Interviewer: What surface does this nanobody cover?

Designer: A patch of strands and adjoining loops on the aspartate carbamoyltransferase regulatory chain of Methanothermobacter thermautotrophicus. All structures and binding effects here are computed, not measured.

Interviewer: The target sequence is: MDMKKPFELRVKPIKNGTVIDHITANRSLNVLNILGLPDGRSKVTVAMNMDSSQLGSKDIVKIENRELKPSEVDQIALIAPRATINIVRDYKIVEKAKVRLMDEVRGILRCPNPNCITNSDEGVENRFYVISEEPVLLRCYYCERLIEADEIESQF

The starting nanobody, numbered sequentially rather than by an antibody scheme, is: QLQLVESGGGLVQAGGSLRLSCTASGSKYPMGWFRQGPGKEREFVAVIDDDGRFTYYVDSVKGRFTISRDNAKNTLYLQMNSLKSEDTAVYYCAALDEDIQLWEYWGKGTRVTVSS

The predicted pose of the binder on its target:
């Protein structure tokens, strides 16, 4: 019987890497997909459905020895618009930044309308207006199809 | 917002002892000591959980250093015995945010110099 507190059994603090906090609950696997994880070599820790004073509940993703690209952060904002990116170097948080969802989204998700010009052979880049962030709601620039959070999450 | 202030650093001869203190401005957190020697990366030294029942040490200080806390005074201690020249470093107190398992709060450090 382990008589010690779960401090050492939970999750070890990382020395270098990234912790993504305040991920919308149950969206951590979508975040991993955006990041191409698991990749068979990166140490990744996922905590799901944790209590959060800000969100009620949240997911957390920890990735050792990796910092995120700006394009990856933009994609995470679609799934987890209140997420916080913590960059860790030598045990210290050296940068803490909230993700930001811009007024428009281009080139990173498909329009679900099969008749949209962006889904044809014309080579037209997809483009969406952001109508709402919580819940995420987009409107296609070309066909005006509304795209809801579950449709966005299914693409990642 | 947790504030941490270290004290007790100084010059000491090899084989000597020194006690560091870290005063916290509130709230119980798991607490730790880190150090950074000249030209080196910051390294973990020791950690104690929020109620003081669990401790862990890096191998190089095990048996020589003792971490402890007095929660009534919001104070963390590091007793350093049998000091060696390689223990020369700036020592930092840090507090762990258990929700995200990151060392979120840091002191500004106290310098320890071990002369041979």
């Amino acid at each position: 019987m382990d008589m010690k507190k779960p401090f050492e059994l939970r999750v070890k603090p990382i020395k270098n890497g990234t912790v993504i906090d305040h991920i919308t609950a149950n969206r951590s696997l979508n975040v991993l997909n955006i990041l191409g994880l698991p990749d068979g070599r990166s140490k990744v820790t996922v905590a799901m459905n944790m209590d959060s004073s800000q969100l009620g509940s949240k997911d957390i993703v920890k990735i050792e020895n990796r910092e995120l690209k700006p394009s990856e952060v933009d994609q995470i904002a679609l799934i987890a618009p209140r997420a916080t990116i913590n960059i860790v170097r030598d045990y210290k948080i050296v940068e803490k930044a909230k993700v930001r969802l811009m007024d428009e989204v281009r080139g990173i998700l498909r329009c679900p309308n099969p008749n949209c010009i962006t889904n044809s052979d014309e080579g037209v880049e997809n483009r969406f207006y952001v109508i709402s962030e919580e819940p995420v709601l987009l409107r296609c620039y070309y066909c005006e199809r509304l795209i809801e959070a579950d449709e966005i999450e299914s693409q990642f | 917002q947790l504030q941490l202030v270290e004290s007790g650093g100084g010059l000491v001869q090899a084989g000597g002892s020194l006690r560091l203190s870290c005063t916290a401005s509130g709230s119980k957190y798991p607490m730790g000591w880190f150090r950074q020697g000249p030209g080196k990366e910051r390294e973990f030294v020791a950690v104690i959980d929020d109620d003081g029942r669990f401790t862990y040490y890096v191998d190089s200080v095990k048996g020589r250093f003792t971490i402890s806390r007095d929660n009534a005074k919001n104070t963390l201690y590091l007793q350093m015995n049998s000091l060696k020249s390689e223990d020369t470093a700036v020592y930092y107190c840090a507090a762990l945010d258990e929700d995200i398992q990151l060392w979120e709060y840091w002191g500004k450090g106290t310098r320890v110099t071990v002369s041979s």

Characterise the mutant combining aspartate 51 to serine, phenylalanine 54 to glutamate, isoleucine 100 to threonine and glutamine 101 to glutamate.

Designer: Predicted binding is about unchanged. Glu54 keeps the ring's contact with target Phe7 and trades target Lys4 for a salt bridge to Arg10. Glu101 bridges to target Lys5 and Lys62, where glutamine only grazed the surface. Thr100 still meets target Asp21, and position 51 has no steady partner. The new charge pairs bring no net gain, so the start remains the incumbent, our best design so far.

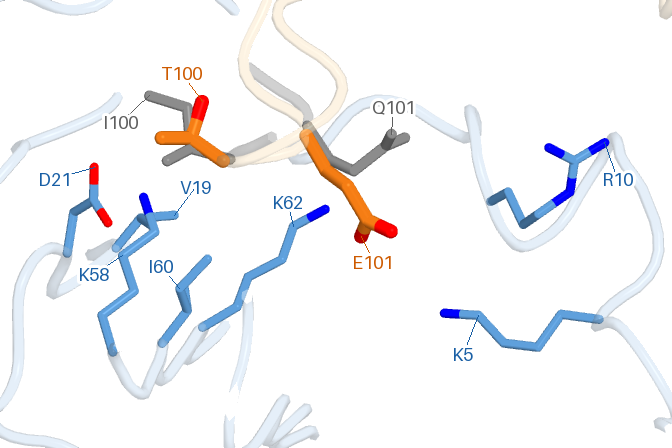
Isoleucine 100 to threonine and glutamine 101 to glutamate, old side chains gray and new orange, with target Lys5, Asp21 and Lys62 in blue. Each close-up shows one of several predicted models, with close polar atoms joined by dashes; the text goes by what most predictions agree on, which may be fewer bonds.

Interviewer: With isoleucine 100 to threonine alone, does the binder become less sticky?

Designer: Yes, less sticky in the prediction. Isoleucine rests against target Asp21, while the smaller, more polar threonine only skims it and target Val19, and the binder shifts. The previous mutant's other changes may have masked this cost.

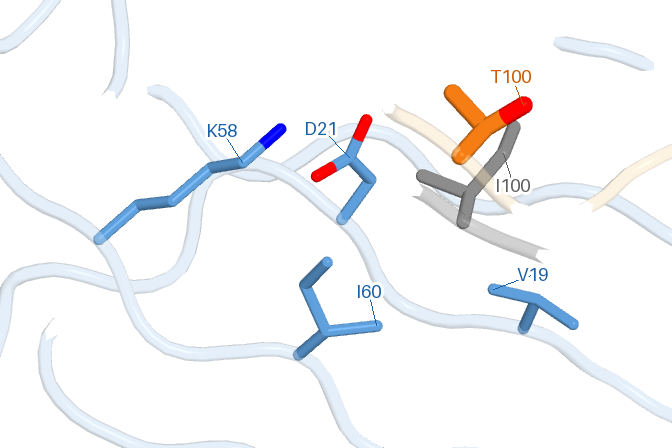
Isoleucine 100 to threonine, beside target Val19 and Asp21.

Interviewer: Do aspartate 50 to tyrosine, aspartate 51 to tryptophan, phenylalanine 54 to valine and glutamate 104 to aspartate make a stronger binder?

Designer: No, it is predicted to be weaker. Tyr50 finds no steady partner, Trp51 reaches target Met1, and Val54 keeps target Phe7 but loses Lys4. Asp104 preserves the bridge to target Lys96. Binder Trp103 leaves target Pro13 and Tyr91, which may matter, though no single change can be blamed.

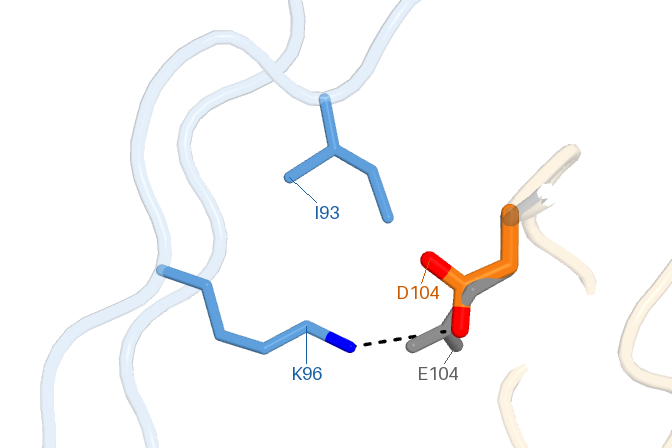
Glutamate 104 to aspartate, with target Ile93 and Lys96.

Interviewer: Does glutamine 101 to alanine push affinity up or down?

Designer: Neither direction, as modelled. Alanine settles against target Val11 and Pro13, replacing glutamine's glancing contacts, so the amide probably contributes little.

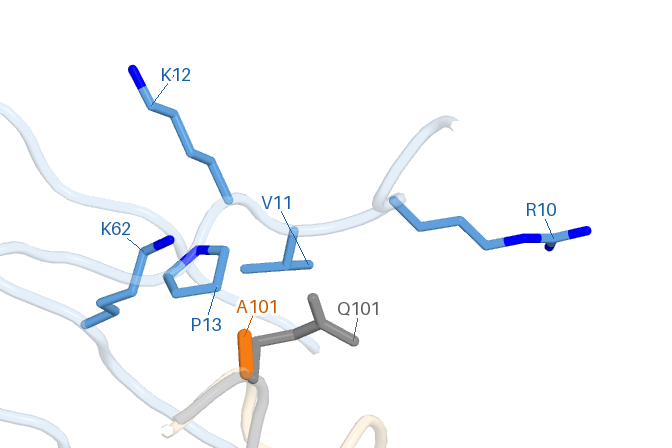
Glutamine 101 to alanine, near target Val11, Pro13 and Lys62.

Interviewer: Should tryptophan 103 to isoleucine keep, gain or lose binding?

Designer: It is expected to lose a little. Tryptophan lies against target Pro13 and Tyr91, which isoleucine hardly reaches. A broad aromatic face probably suits those rings better than a short, branched chain.

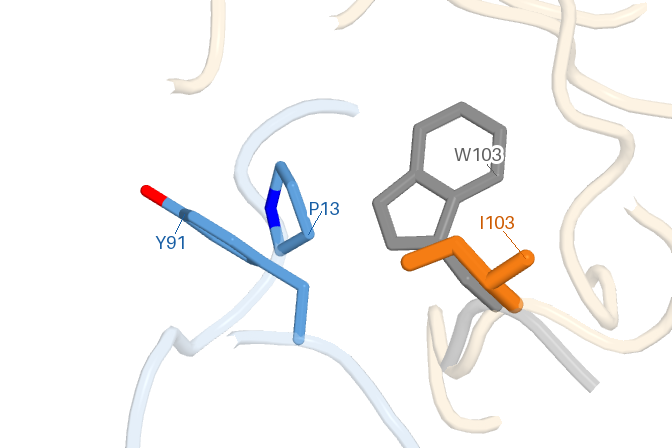
Tryptophan 103 to isoleucine, with target Pro13 and Tyr91.

Interviewer: Characterise aspartate 99 to tyrosine with isoleucine 100 to aspartate.

Designer: Predicted binding is impaired. Tyr99 turns a faint contact with target Lys58 into a backbone hydrogen bond. Asp100 gains a bridge to target Lys96 but puts negative charge against target Asp21, where isoleucine was neutral. That repulsion may outweigh the gains.

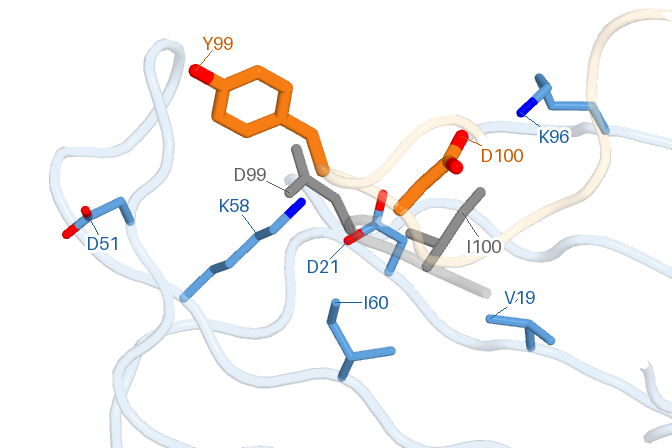
Aspartate 99 to tyrosine and isoleucine 100 to aspartate, near target Asp21, Lys58 and Lys96.

Interviewer: With phenylalanine 54 to leucine and glutamine 101 to tryptophan, is the binder less sticky?

Designer: No, it is predicted to be slightly stickier, and becomes the incumbent. Where glutamine made little contact, Trp101 spreads across target Val11, Thr45, Ala47, Ile60 and Lys62. Leu54 keeps target Phe7 and exchanges Lys4 for Met3. Covering that largely nonpolar patch with tryptophan plausibly helps, although the changes come together.

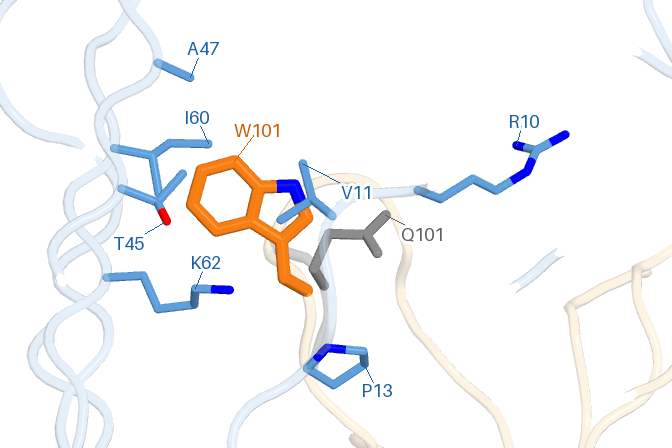
Glutamine 101 to tryptophan, with target Val11, Thr45, Ala47, Ile60 and Lys62.

Interviewer: Is the tyrosine 56 to arginine mutant stronger than this incumbent?

Designer: Yes, stronger by prediction, and the change is kept. Tyrosine leans on target Glu8, whereas arginine donates a hydrogen bond to the backbone of target Phe7. That may help secure the target's N-terminal stretch.

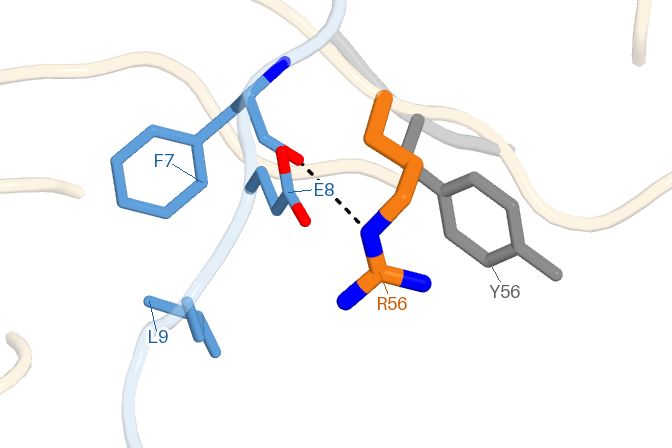
Tyrosine 56 to arginine, beside target Phe7, Glu8 and Leu9.

Interviewer: Which way do aspartate 49 to glutamate and glutamate 98 to aspartate push affinity?

Designer: Neither way in the prediction, so the incumbent stays. Glu49 adds target Leu9 to its contact with Phe7, and both new side chains bridge to target Arg10, position 98 having had no steady partner. Binder Leu54 and Thr55 lose their hold on target Phe7, perhaps cancelling the benefit.

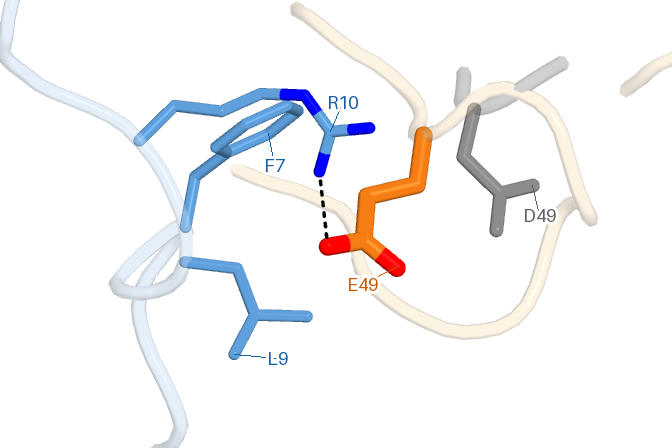
Aspartate 49 to glutamate, with target Phe7, Leu9 and Arg10.

Interviewer: Is arginine 53 to aspartate expected to keep, gain or lose binding?

Designer: It is expected to keep it. Arginine has no stable contact and aspartate only brushes target Lys4 and Lys5, so the position seems too peripheral for charge reversal to matter.

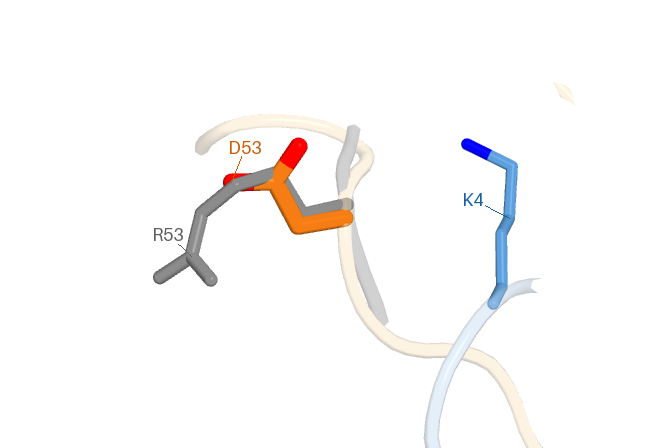
Arginine 53 to aspartate, near target Lys4.

Interviewer: How would you characterise tryptophan 101 to tyrosine?

Designer: Computed binding is impaired. Tyrosine retains target Val11 and makes hydrogen bonds with Arg10 and Lys62, but gives up the target's Thr45, Ala47 and Ile60. Those bonds apparently cannot replace the larger ring's coverage.

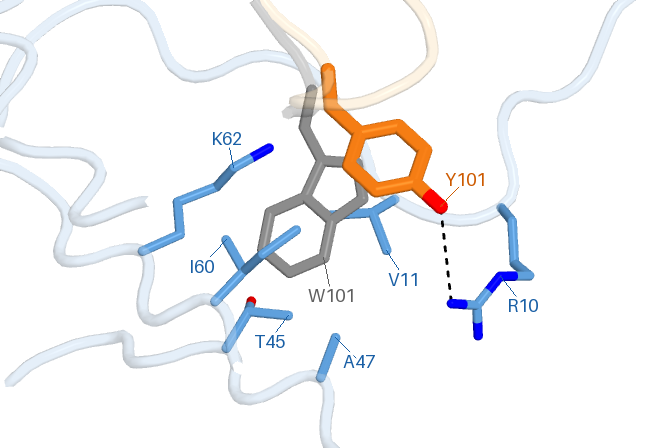
Tryptophan 101 to tyrosine, with target Arg10, Val11, Ile60 and Lys62.

Interviewer: Do leucine 54 to phenylalanine and tryptophan 101 to glutamine leave the binder less sticky?

Designer: Yes, less sticky as modelled. Phe54 keeps target Phe7 and swaps Lys5 for Arg10. Gln101 touches target Glu8 and hydrogen-bonds to Lys62 but vacates the nonpolar patch. This reversal suggests the earlier pair still matters with binder Arg56 present.

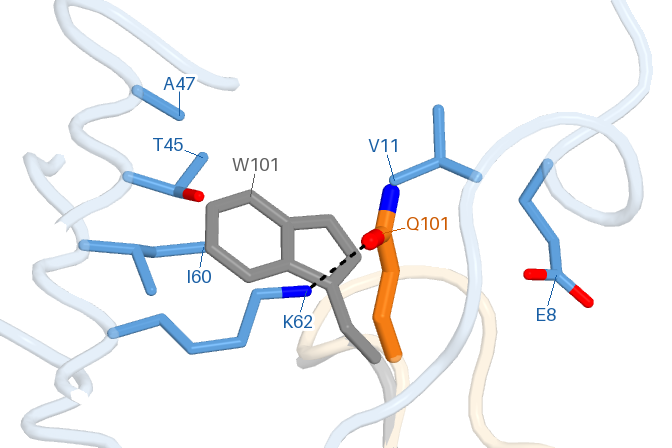
Tryptophan 101 to glutamine, near target Glu8, Val11 and Lys62.

Interviewer: Does isoleucine 100 to lysine give a stronger binder?

Designer: No, a weaker one by prediction. Lysine stays against target Asp21 and adds a salt bridge to it, but also approaches the target's positive Lys96. With both charges nearby, a neutral hydrophobic residue may fit best.

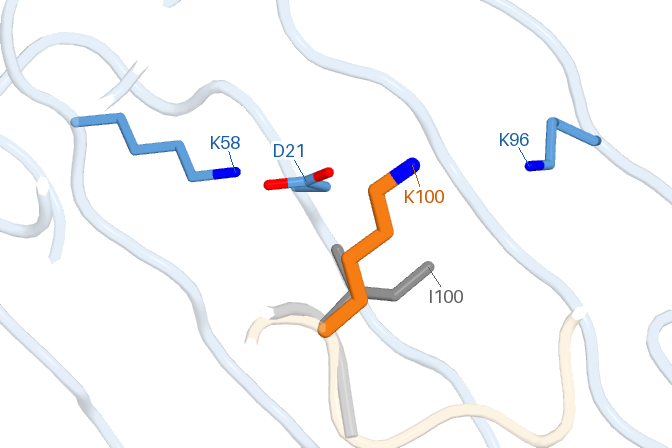
Isoleucine 100 to lysine, with target Asp21, Lys58 and Lys96.

Interviewer: Does affinity go up or down with isoleucine 100 to histidine and leucine 102 to valine?

Designer: Down, as computed. Histidine still meets target Asp21. Valine retains target Val19 and Ile93 but loses Asn86 and Val88, so it may underfill leucine's site, though histidine could share the blame.

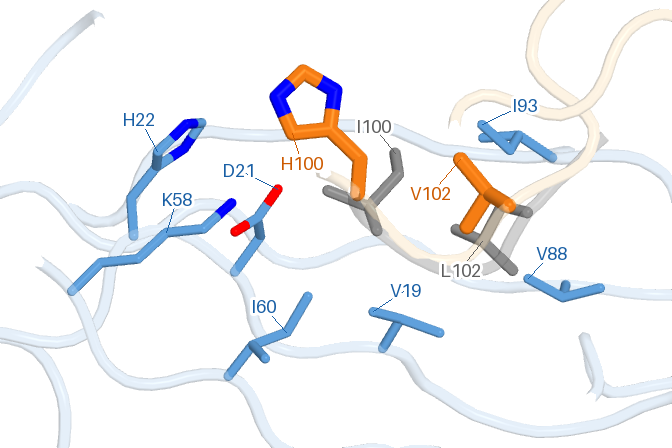
Isoleucine 100 to histidine and leucine 102 to valine, near target Val19, Asp21, Val88 and Ile93.

Interviewer: Take proline 30 to alanine, aspartate 49 to glutamate, glutamate 98 to aspartate and glutamate 104 to alanine. Is binding kept, gained or lost?

Designer: A gain is expected, and this mutant becomes the incumbent. Binder positions 30 and 49 leave target Phe7, while Glu49 and Asp98 bridge to target Arg10, which Ala30 grazes. Ala104 gives up the bridge to target Lys96 and most contact with Ile93. The acidic pair alone made no difference earlier, so one or both alanines seem to contribute, but the contacts don't explain how.

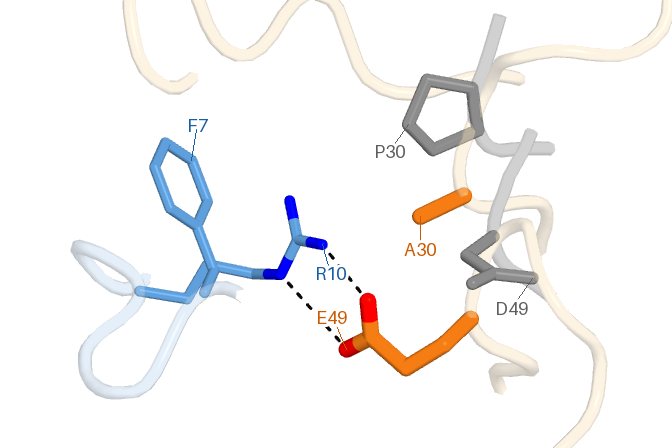
Aspartate 49 to glutamate and proline 30 to alanine, with target Phe7 and Arg10.

Interviewer: Characterise glutamate 49 to aspartate, leucine 54 to glutamate, aspartate 99 to glycine and tryptophan 101 to leucine together.

Designer: Predicted binding is about unchanged, and the incumbent stands. The binder repositions, with Asp49 bridging to target Lys5 instead of Arg10. Position 54, by now without a steady partner, brushes target Leu9, and Gly99 gains a backbone hydrogen bond to target Lys58. Leu101 keeps target Val11 and trades much of tryptophan's patch for target Phe7 and Met50, which may compensate.

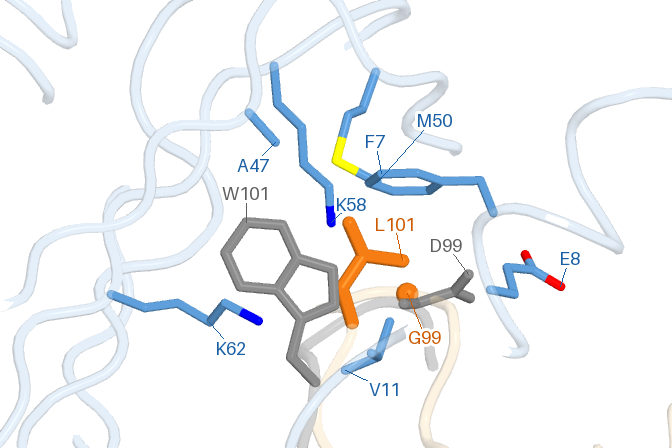
Tryptophan 101 to leucine and aspartate 99 to glycine, near target Phe7, Val11, Met50 and Lys58.

Interviewer: With glutamate 49 to aspartate and tryptophan 103 to tyrosine, is the binder less sticky?

Designer: Yes, according to the prediction. Asp49 loses the bridge to target Arg10, and Tyr103 moves from target Pro13 and Tyr91 to Val11 as the binder resettles. Either shortened side chain could be responsible.

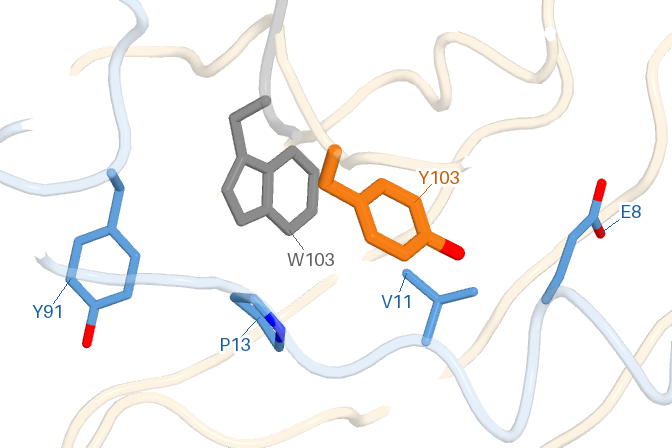
Tryptophan 103 to tyrosine, with target Val11, Pro13 and Tyr91.

Interviewer: Is the tryptophan 101 to glutamate mutant stronger than the incumbent?

Designer: No, it is predicted to be far weaker. Glutamate bridges to target Lys5 and Arg10 but abandons the target's Val11, Thr45, Ala47 and Ile60. The binder moves, and its Glu41 loses a bridge to target Lys15. Charge pairs appear a poor substitute for nonpolar burial here.

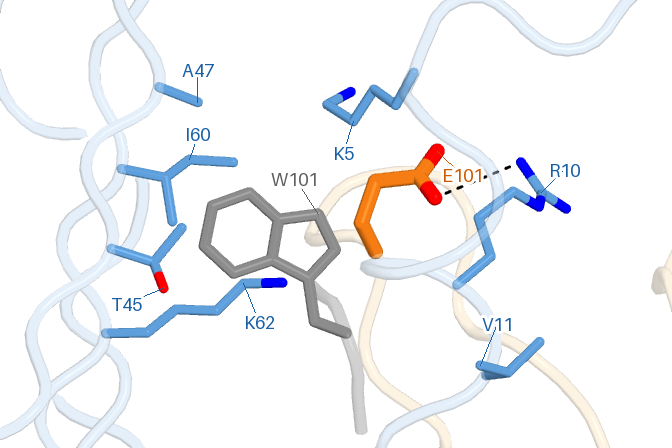
Tryptophan 101 to glutamate, near target Lys5, Arg10, Val11 and Ile60.

Interviewer: Which design is best overall?

Designer: The one carrying Ala30, Glu49, Leu54, Arg56, Asp98, Trp101 and Ala104, predicted to bind far better than the start: QLQLVESGGGLVQAGGSLRLSCTASGSKYAMGWFRQGPGKEREFVAVIEDDGRLTRYVDSVKGRFTISRDNAKNTLYLQMNSLKSEDTAVYYCAALDDDIWLWAYWGKGTRVTVSS

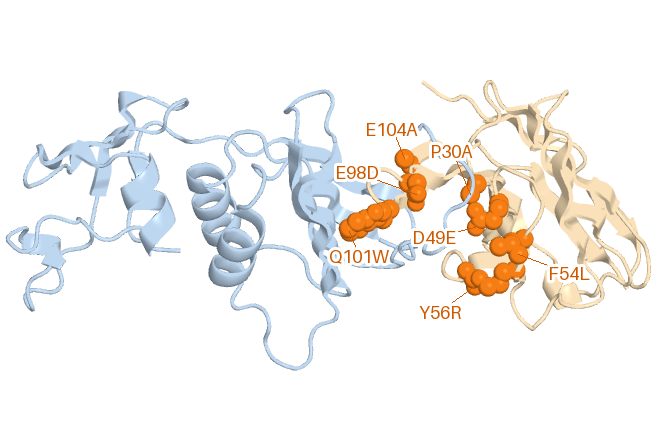
The final complex, with the target pale blue, the binder pale orange and side chains that differ from the start as orange spheres.

Interviewer: What does this target want from a binder?

Designer: The predictions favor a hydrophobic run in the binder: Ile100 against target Asp21 and Ile60, Trp101 across the patch around target Val11 and Ala47, Leu102 reaching target Val19, Val88 and Ile93, and Trp103 on target Pro13 and Tyr91. Around it, they favor arginine at binder position 56 and, in combination with alanines at 30 and 104, acidic side chains at 49 and 98 facing target Arg10.

They disfavor polar or charged residues at binder position 100 and generally smaller ones at 101 through 103, although leucine at 101 is tolerated alongside other changes. A new salt bridge is not enough reason to give up that hydrophobic contact.